# Side-chain changes in a minibinder against a CheW-like protein

The binder covered a surface of the CheW-like domain-containing protein from Priestia megaterium that combines a hydrophobic patch on the β-strands, an adjacent helix, and several polar and charged loops. All structures and binding outcomes described here were computed, and none was measured experimentally.

Target sequence: MMKILTFYINNKKYGVSIDNIITIEKNDRKITDIPKTNSIIRGVVNVRSRICPVIDLRMYLENEENELNEDKKLILFDINEKNGALLVDNTDNIMDVDTENIEEFESDRVKTKVVNQDNDVFVLIEINDFDDFLEH

Starting minibinder, 63 residues: MSKKLQIRKLVLDVVQGDANRRLRELKKEGDSRGVRRVIRYLEQEKKDLREKWELADEIERNQ

The predicted pose of the binder on its target:
């Protein structure tokens, strides 16, 4: 069993394991632009005395910048002692997912995990995929 | 739409999204050969996935 936080981007459901999640906050802080960075990095935000790169999941998933209004949410995470934030449209629930209900699909370059449990079908986002964005 | 078809659509969407991220960066660099290479890989990856799924569907029908 895994605990998964579900959330939305453009009315599509996604999930992320809560193992690396610190907290969820409203996007009511000033995101500071940083020049010459990967297009999925929207800027930085200061949370708990740490500078967190803000990852625009809409740009990552759909090649389209998200809006920076106060209705959006920041999912704060920690991997390998590095902090980051996922910018999402809204968060949904925490659910228990049986790992047998997670199916993996692998092509030459891309690994996709899909949760299919009860009435829920959604892509599972791997926070470790963002590790390289946090080192700089 | 069946859960199977819904899942397959999600997988194809993820593969497309990965390609779109690569294409965006290559176009910004003016690397037209890189763009063509990524488009070919995307087409091949989708084809390979569909062939695997067609085989799986055939096996299921013959059980």
């Amino acid at each position: 069993m895994m605990k998964i936080l579900t959330f939305y981007i453009n009315n599509k459901k996604y999930g992320v394991s809560i193992d690396n999640i610190i907290t969820i906050e409203k996007n009511d802080r000033k995101i500071t632009d940083i020049p010459k960075t990967n297009s999925i990095i929207r800027g930085v935000v200061n949370v708990r005395s740490r500078i967190c790169p803000v990852i625009d999941l809409r740009m990552y998933l759909e090649n389209e910048e998200n809006e920076l209004n106060e209705d959006k949410k920041l999912i704060l995470f920690d991997i390998n002692e590095k902090n980051g934030a996922l910018l999402v449209d809204n968060t949904d629930n925490i659910m228990d997912v049986d790992t047998e209900n997670i199916e993996e699909f692998e092509s030459d370059r891309v690994k996709t995990k899909v949760v299919n449990q009860d009435n829920d079908v959604f892509v599972l986002i791997e926070i470790n995929d963002f590790d390289d964005f946090l080192e700089h | 739409m069946s859960k199977k078809l819904q899942i397959r659509k999600l997988v194809l969407d993820v593969v497309q999204g990965d390609a779109n991220r690569r294409l965006r960066e290559l176009k910004k660099e003016g690397d037209s050969r890189g763009v063509r290479r990524v488009i070919r890989y995307l087409e091949q990856e989708k084809k390979d996935l569909r062939e695997k799924w067609e085989l799986a569907d055939e096996i299921e029908r013959n059980q």

The binder's first helix supplied most of the starting interface. Its Ile7, Leu10, Val11 and Val14 lay against strand residues of the target, including Phe105, Val114, Val121 and Val123, while its Arg21 and Arg24 reached target Tyr60, Ser39 and Asn63. Each new design was made from, and compared with, the best one so far, termed the working design.

## R21W

The predicted effect of R21W, in the first helix, was negative. Binder Arg21 had rested against target Tyr60 and hydrogen-bonded to its backbone, whereas tryptophan met target Ile40 and Phe133. Some contacts formed elsewhere, but binder Leu10 lost target Phe122 and Val123, suggesting that the bulky ring both removed a polar anchor and shifted the helix. The change was not kept.

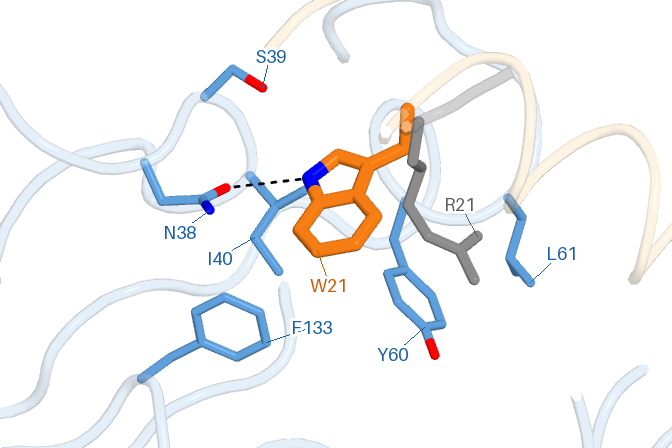
R21W, with the old side chain in gray, the new one in orange, and target residues including Ile40, Tyr60 and Phe133 in blue. Only one of the repeated predictions is pictured each time, with dashes for its possible hydrogen bonds; only those that persist from model to model count as bonds in the text.

## L10I, V11E and R21L

Together, L10I, V11E and R21L were predicted to be strongly deleterious. The original residues had contacted target Val121 to Val123, Phe105 and Tyr60, respectively, and the new design could not be placed reliably on the target. A carboxylate beside an aromatic ring and the loss of a hydrogen-bonding side chain were both plausible costs, although their shares could not be separated.

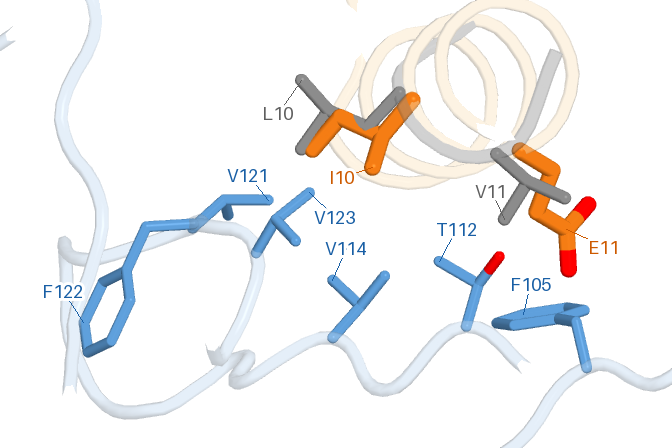
L10I and V11E laid onto the earlier design's pose, near target Phe105, Val121, Phe122 and Val123.

## L10K

With L10K alone, predicted affinity decreased sharply. Binder Leu10 had nestled against target Val121, Phe122 and Val123, and no dependable binding mode emerged with lysine. Burying a charged amine among these nonpolar strand residues would probably strip it of water with little compensation.

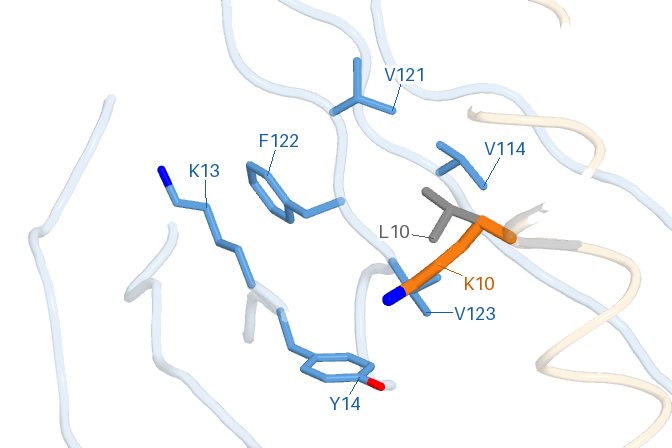
L10K superimposed on the earlier design's pose, with target Val114, Val121, Phe122 and Val123.

## R22L

R22L, in the first helix, was expected to hurt binding severely. Binder Arg22 had touched target Arg109, bringing like charges together, yet removing this apparent repulsion left the binder's position uncertain. The contacts did not explain the result.

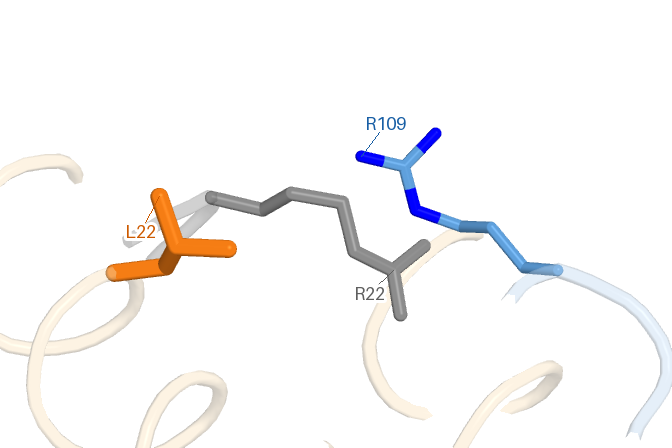
R22L laid onto the earlier design's pose, beside target Arg109.

## K3M, V15D and R21P

The combination of K3M, V15D and R21P had a large negative predicted effect. Binder Lys3 and Arg21 had donated hydrogen bonds to the target backbone at Asp118 and Tyr60, while Val15 only grazed target Ser107 and Val110. The altered complex was not modelled with confidence. Neither methionine nor proline can supply those bonds, and proline may also have distorted the first helix. The starting sequence remained the working design.

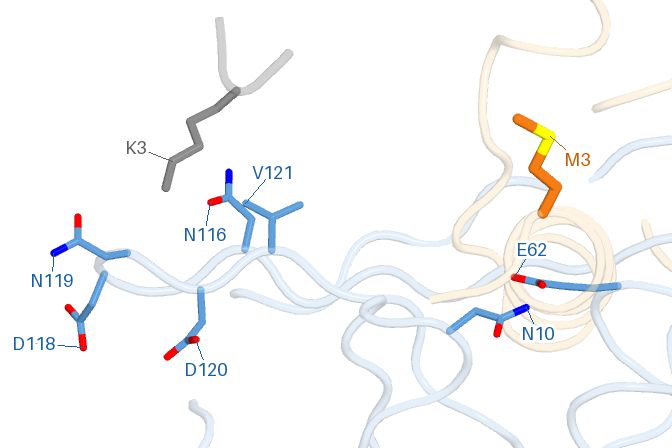
K3M overlaid on the earlier design's pose, near target Asn116, Asp118 and Val121.

## Y41E

Y41E, in the second helix, was predicted to be beneficial. Binder Tyr41 had made no persistent contact with the target, whereas Glu41 formed a salt bridge with target Arg109. An acidic partner probably suited this loop arginine, particularly with binder Arg22 also nearby. The change was carried into the working design.

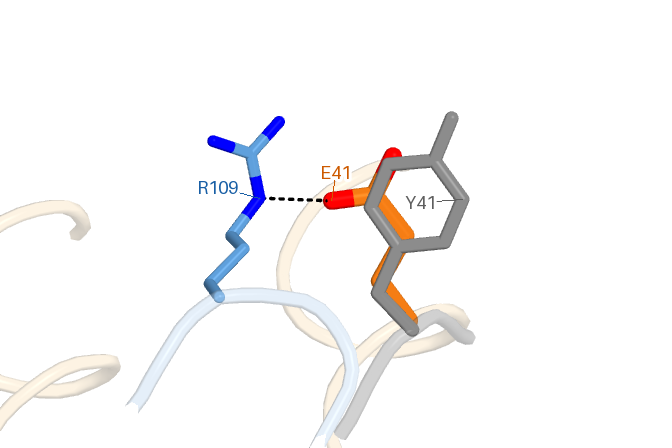
Y41E beside target Arg109.

## I7G

Predicted affinity decreased greatly with I7G. Binder Ile7 had spanned target Phe105, Val114 and Asn116, and the glycine design found no well-defined placement. Glycine offers no side chain to cover that surface and also favors helices poorly, so either lost packing or a looser first helix could have been responsible.

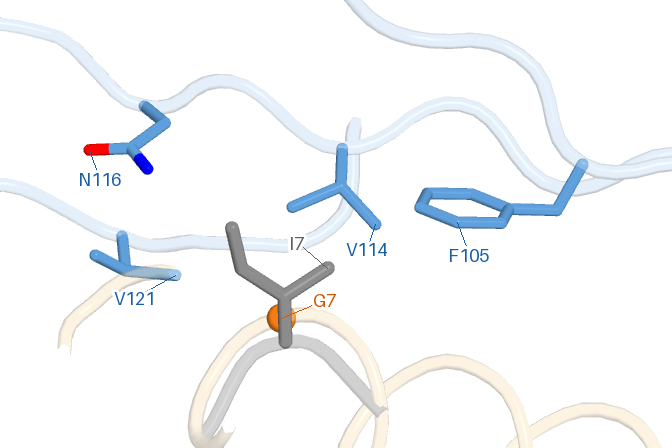
I7G with target Phe105, Val114, Asn116 and Val121.

## V11L and D18L

The pair V11L and D18L was expected to hurt considerably. In the working design, binder Val11 had touched target Phe105 and binder Asp18 had touched target Val110, but the leucines' contacts could not be assigned reliably. Although both partners were nonpolar, added hydrophobic bulk did not suit them in this combination, perhaps because the available space was limited.

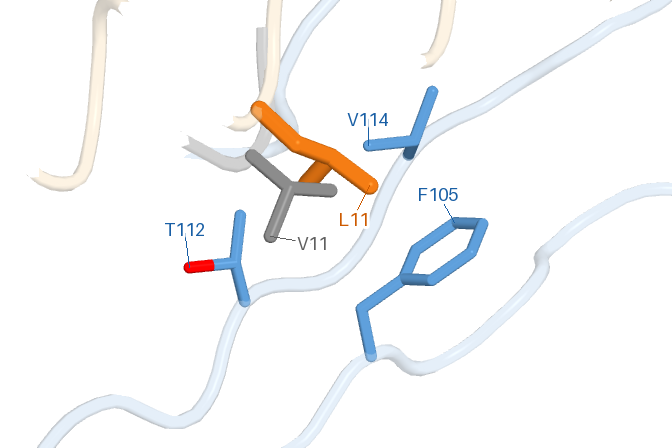
V11L near target Phe105, Thr112 and Val114.

## V11I, V14I and R21K

For V11I, V14I and R21K, the predicted effect was strongly negative. The binder's two valines had lain against target Phe105, Thr112 and Val123, with Arg21 bonded to the backbone of target Tyr60. Each replacement preserved chemical class, yet no convincing complex resulted. The extra carbon atoms may have crowded the strands, or lysine may have lacked arginine's reach and bonding geometry.

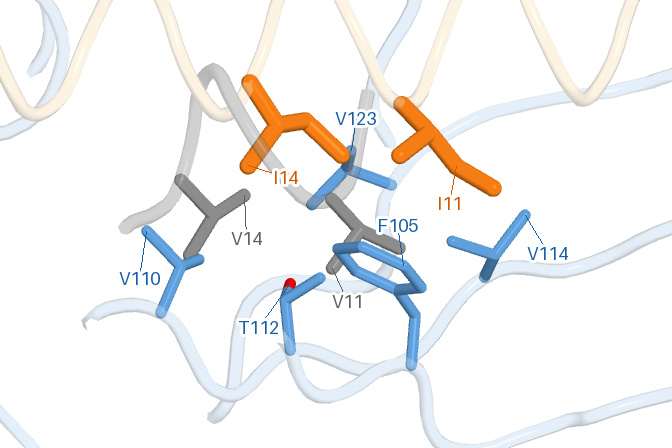
V14I and V11I with target Phe105, Val110, Thr112, Val114 and Val123.

## L10I

On its own, L10I was predicted to be highly deleterious. The fit of binder Leu10 against target Val121, Phe122 and Val123 gave way to an uncertain binding mode. Isoleucine matches leucine in size but branches closer to the backbone, so this result and that of L10K suggested a need for shape as well as hydrophobicity. L10I could also have sufficed to explain the earlier design containing it.

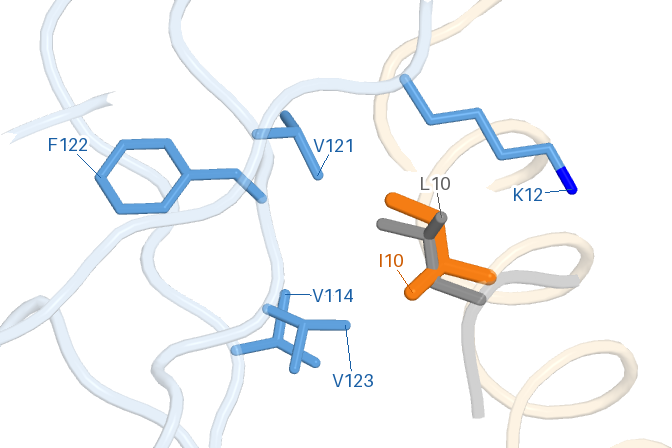
L10I against target Val114, Val121, Phe122 and Val123.

## Q6T, R24L and L49R

When Q6T, R24L and L49R were combined, predicted affinity decreased steeply. Binder Gln6 had contacted target Val121, and binder Arg24 had hydrogen-bonded to target Ser39 while leaning on Met59. Leu49, in the binder's second helix, had only brushed target Glu106 and Ser107. Loss of the Ser39 bond was one possible cause, but without a trustworthy placement or separate changes it remained conjecture.

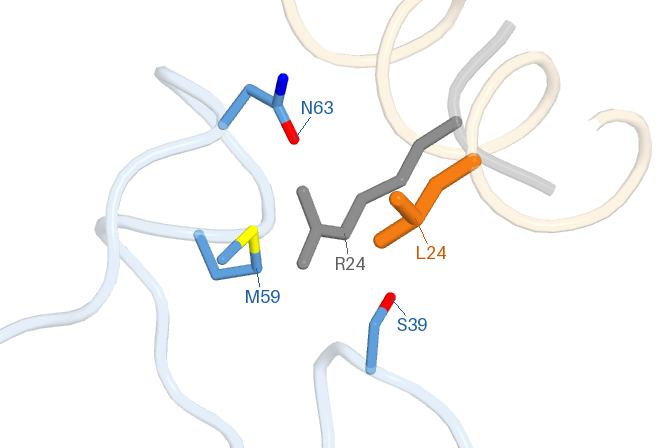
R24L near target Ser39, Met59 and Asn63.

## K3W, R22Y and R24Y

K3W, R22Y and R24Y were together expected to hurt substantially. These first-helix positions had contacted target Val121, Arg109, and Ser39 with Met59, respectively, and the new design's orientation was unresolved. Rigid aromatic rings may have fitted poorly where long, flexible, charged side chains had adapted to the surface.

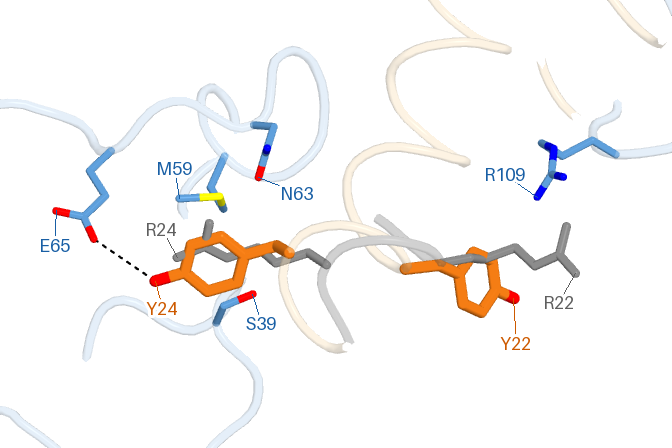
R24Y and R22Y with target Ser39, Met59, Asn63 and Arg109.

## K3R and G17A

Predicted affinity increased with K3R and G17A. Binder Lys3 had contacted only target Val121 in the working design, whereas Arg3 kept that contact and hydrogen-bonded to target Asn116 and the Asp118 backbone. Binder Gly17 had scarcely reached target Tyr60 and Leu61, but the alanine methyl group settled against Leu61. Arginine's additional donors, the new packing and alanine's preference for helices could all have contributed. Both changes joined Y41E in the working design.

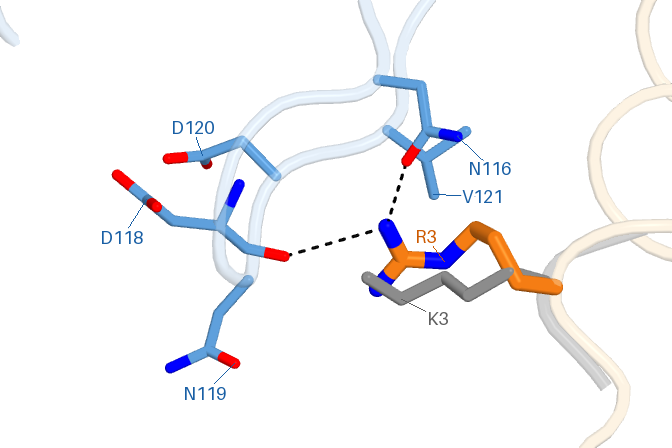
K3R with target Asn116, Asp118, Asn119, Asp120 and Val121.

## R21A and R24Q

The design carrying R21A and R24Q showed a large negative predicted effect. Binder Ala21 made no lasting target contact, forfeiting the bond and packing at target Tyr60. Binder Gln24 still hydrogen-bonded to target Asn63 but lost Ser39 and Met59. The shorter side chains apparently could not span this region, and a new contact between binder Glu25 and target Asn38 did not compensate.

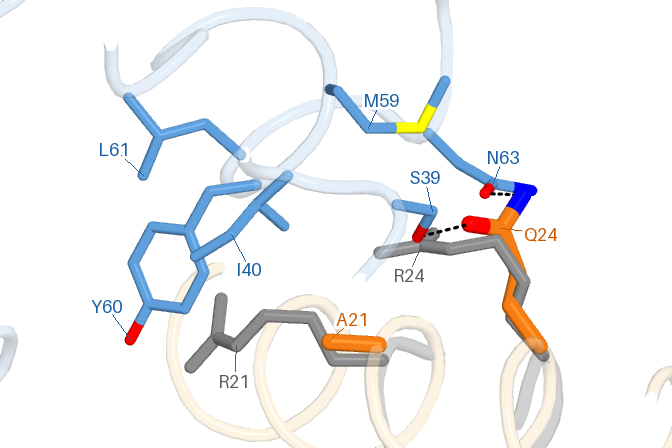
R24Q and R21A near target Ser39, Met59, Tyr60 and Asn63.

## D13E, A17K and R24Y

D13E, A17K and R24Y were jointly predicted to be very deleterious. Binder Glu13 preserved the aspartate's salt bridge with target Lys12. Binder Lys17 retained target Leu61 and added a hydrogen bond to Tyr14 and a salt bridge with Glu62, but approached the like charge of Lys12. Binder Tyr24 merely skimmed target Ser39 and Asn63, to which arginine had bonded.

Elsewhere, binder Leu10 lost target Phe122 and Val123, and binder Asn20 lost target Asn63. These losses seemingly outweighed the new polar interactions, and the changes were not retained.

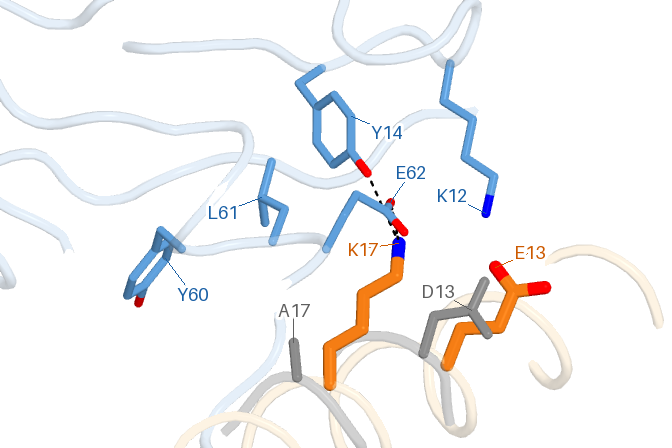
A17K and D13E with target Lys12, Tyr14, Leu61 and Glu62.

## L23I, K47A and W53F

The set L23I, K47A and W53F was expected to help. Binder positions 23 and 47 had no consistent target contact before or after. In the second helix, Trp53 had made only marginal contact with target Phe105, whereas the smaller Phe53 packed against it. Binder Glu25 also gained a hydrogen bond to the backbone of target Ser39. Better aromatic packing was a plausible explanation, although indirect effects of the other changes could not be excluded. All three were kept.

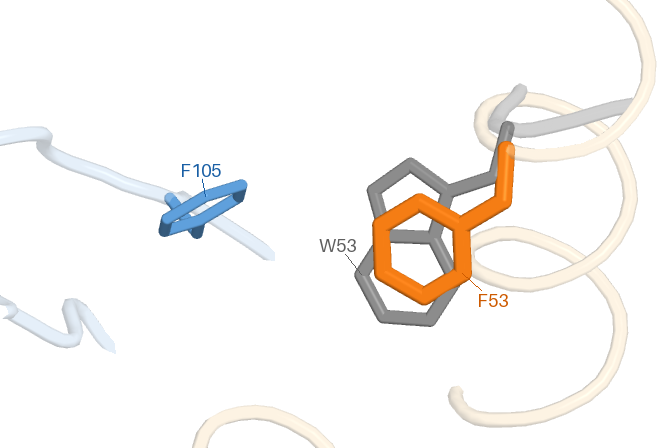
W53F beside target Phe105.

## K3R, G17A, L23I, Y41E, K47A and W53F together

The best design overall carried these six changes. Their combined predicted effect relative to the start was strongly positive, and the interface was modelled with confidence.

Final sequence: MSRKLQIRKLVLDVVQADANRRIRELKKEGDSRGVRRVIRELEQEKADLREKFELADEIERNQ

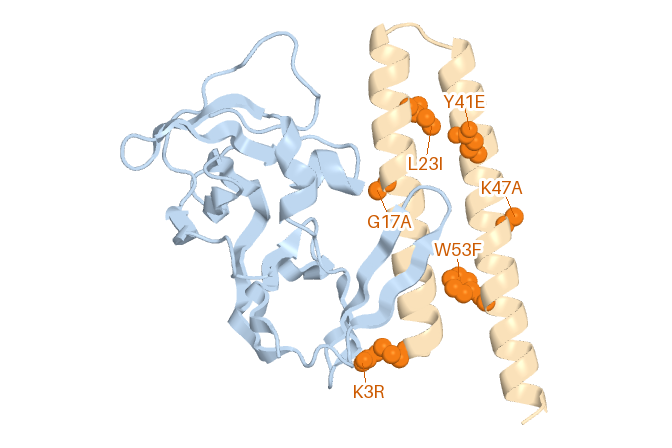
The whole final complex, with the target in pale blue, the binder in pale orange, and side chains that differ from the start as orange spheres.

The predictions favored a closely fitted hydrophobic face, formed by binder Ile7, Leu10, Val11 and Val14, over the target's strands. Single changes supported Ile7 and especially Leu10, while the valines were altered only in combinations. A small alanine at binder position 17 against target Leu61, and phenylalanine at 53 against target Phe105, extended this packing in favored designs, though neither was examined alone.

Around that face, the predictions favored long hydrogen-bond donors on the binder: Arg3 toward target Asn116 and Asp118, Arg21 toward the Tyr60 backbone, and Arg24 toward Ser39 and Asn63. They also favored a glutamate at binder position 41 to pair with target Arg109, and retaining binder Arg22 despite its like charge. They disfavored glycine at position 7, lysine or isoleucine at 10, and designs that exchanged arginines 21, 22 or 24 for shorter or aromatic side chains.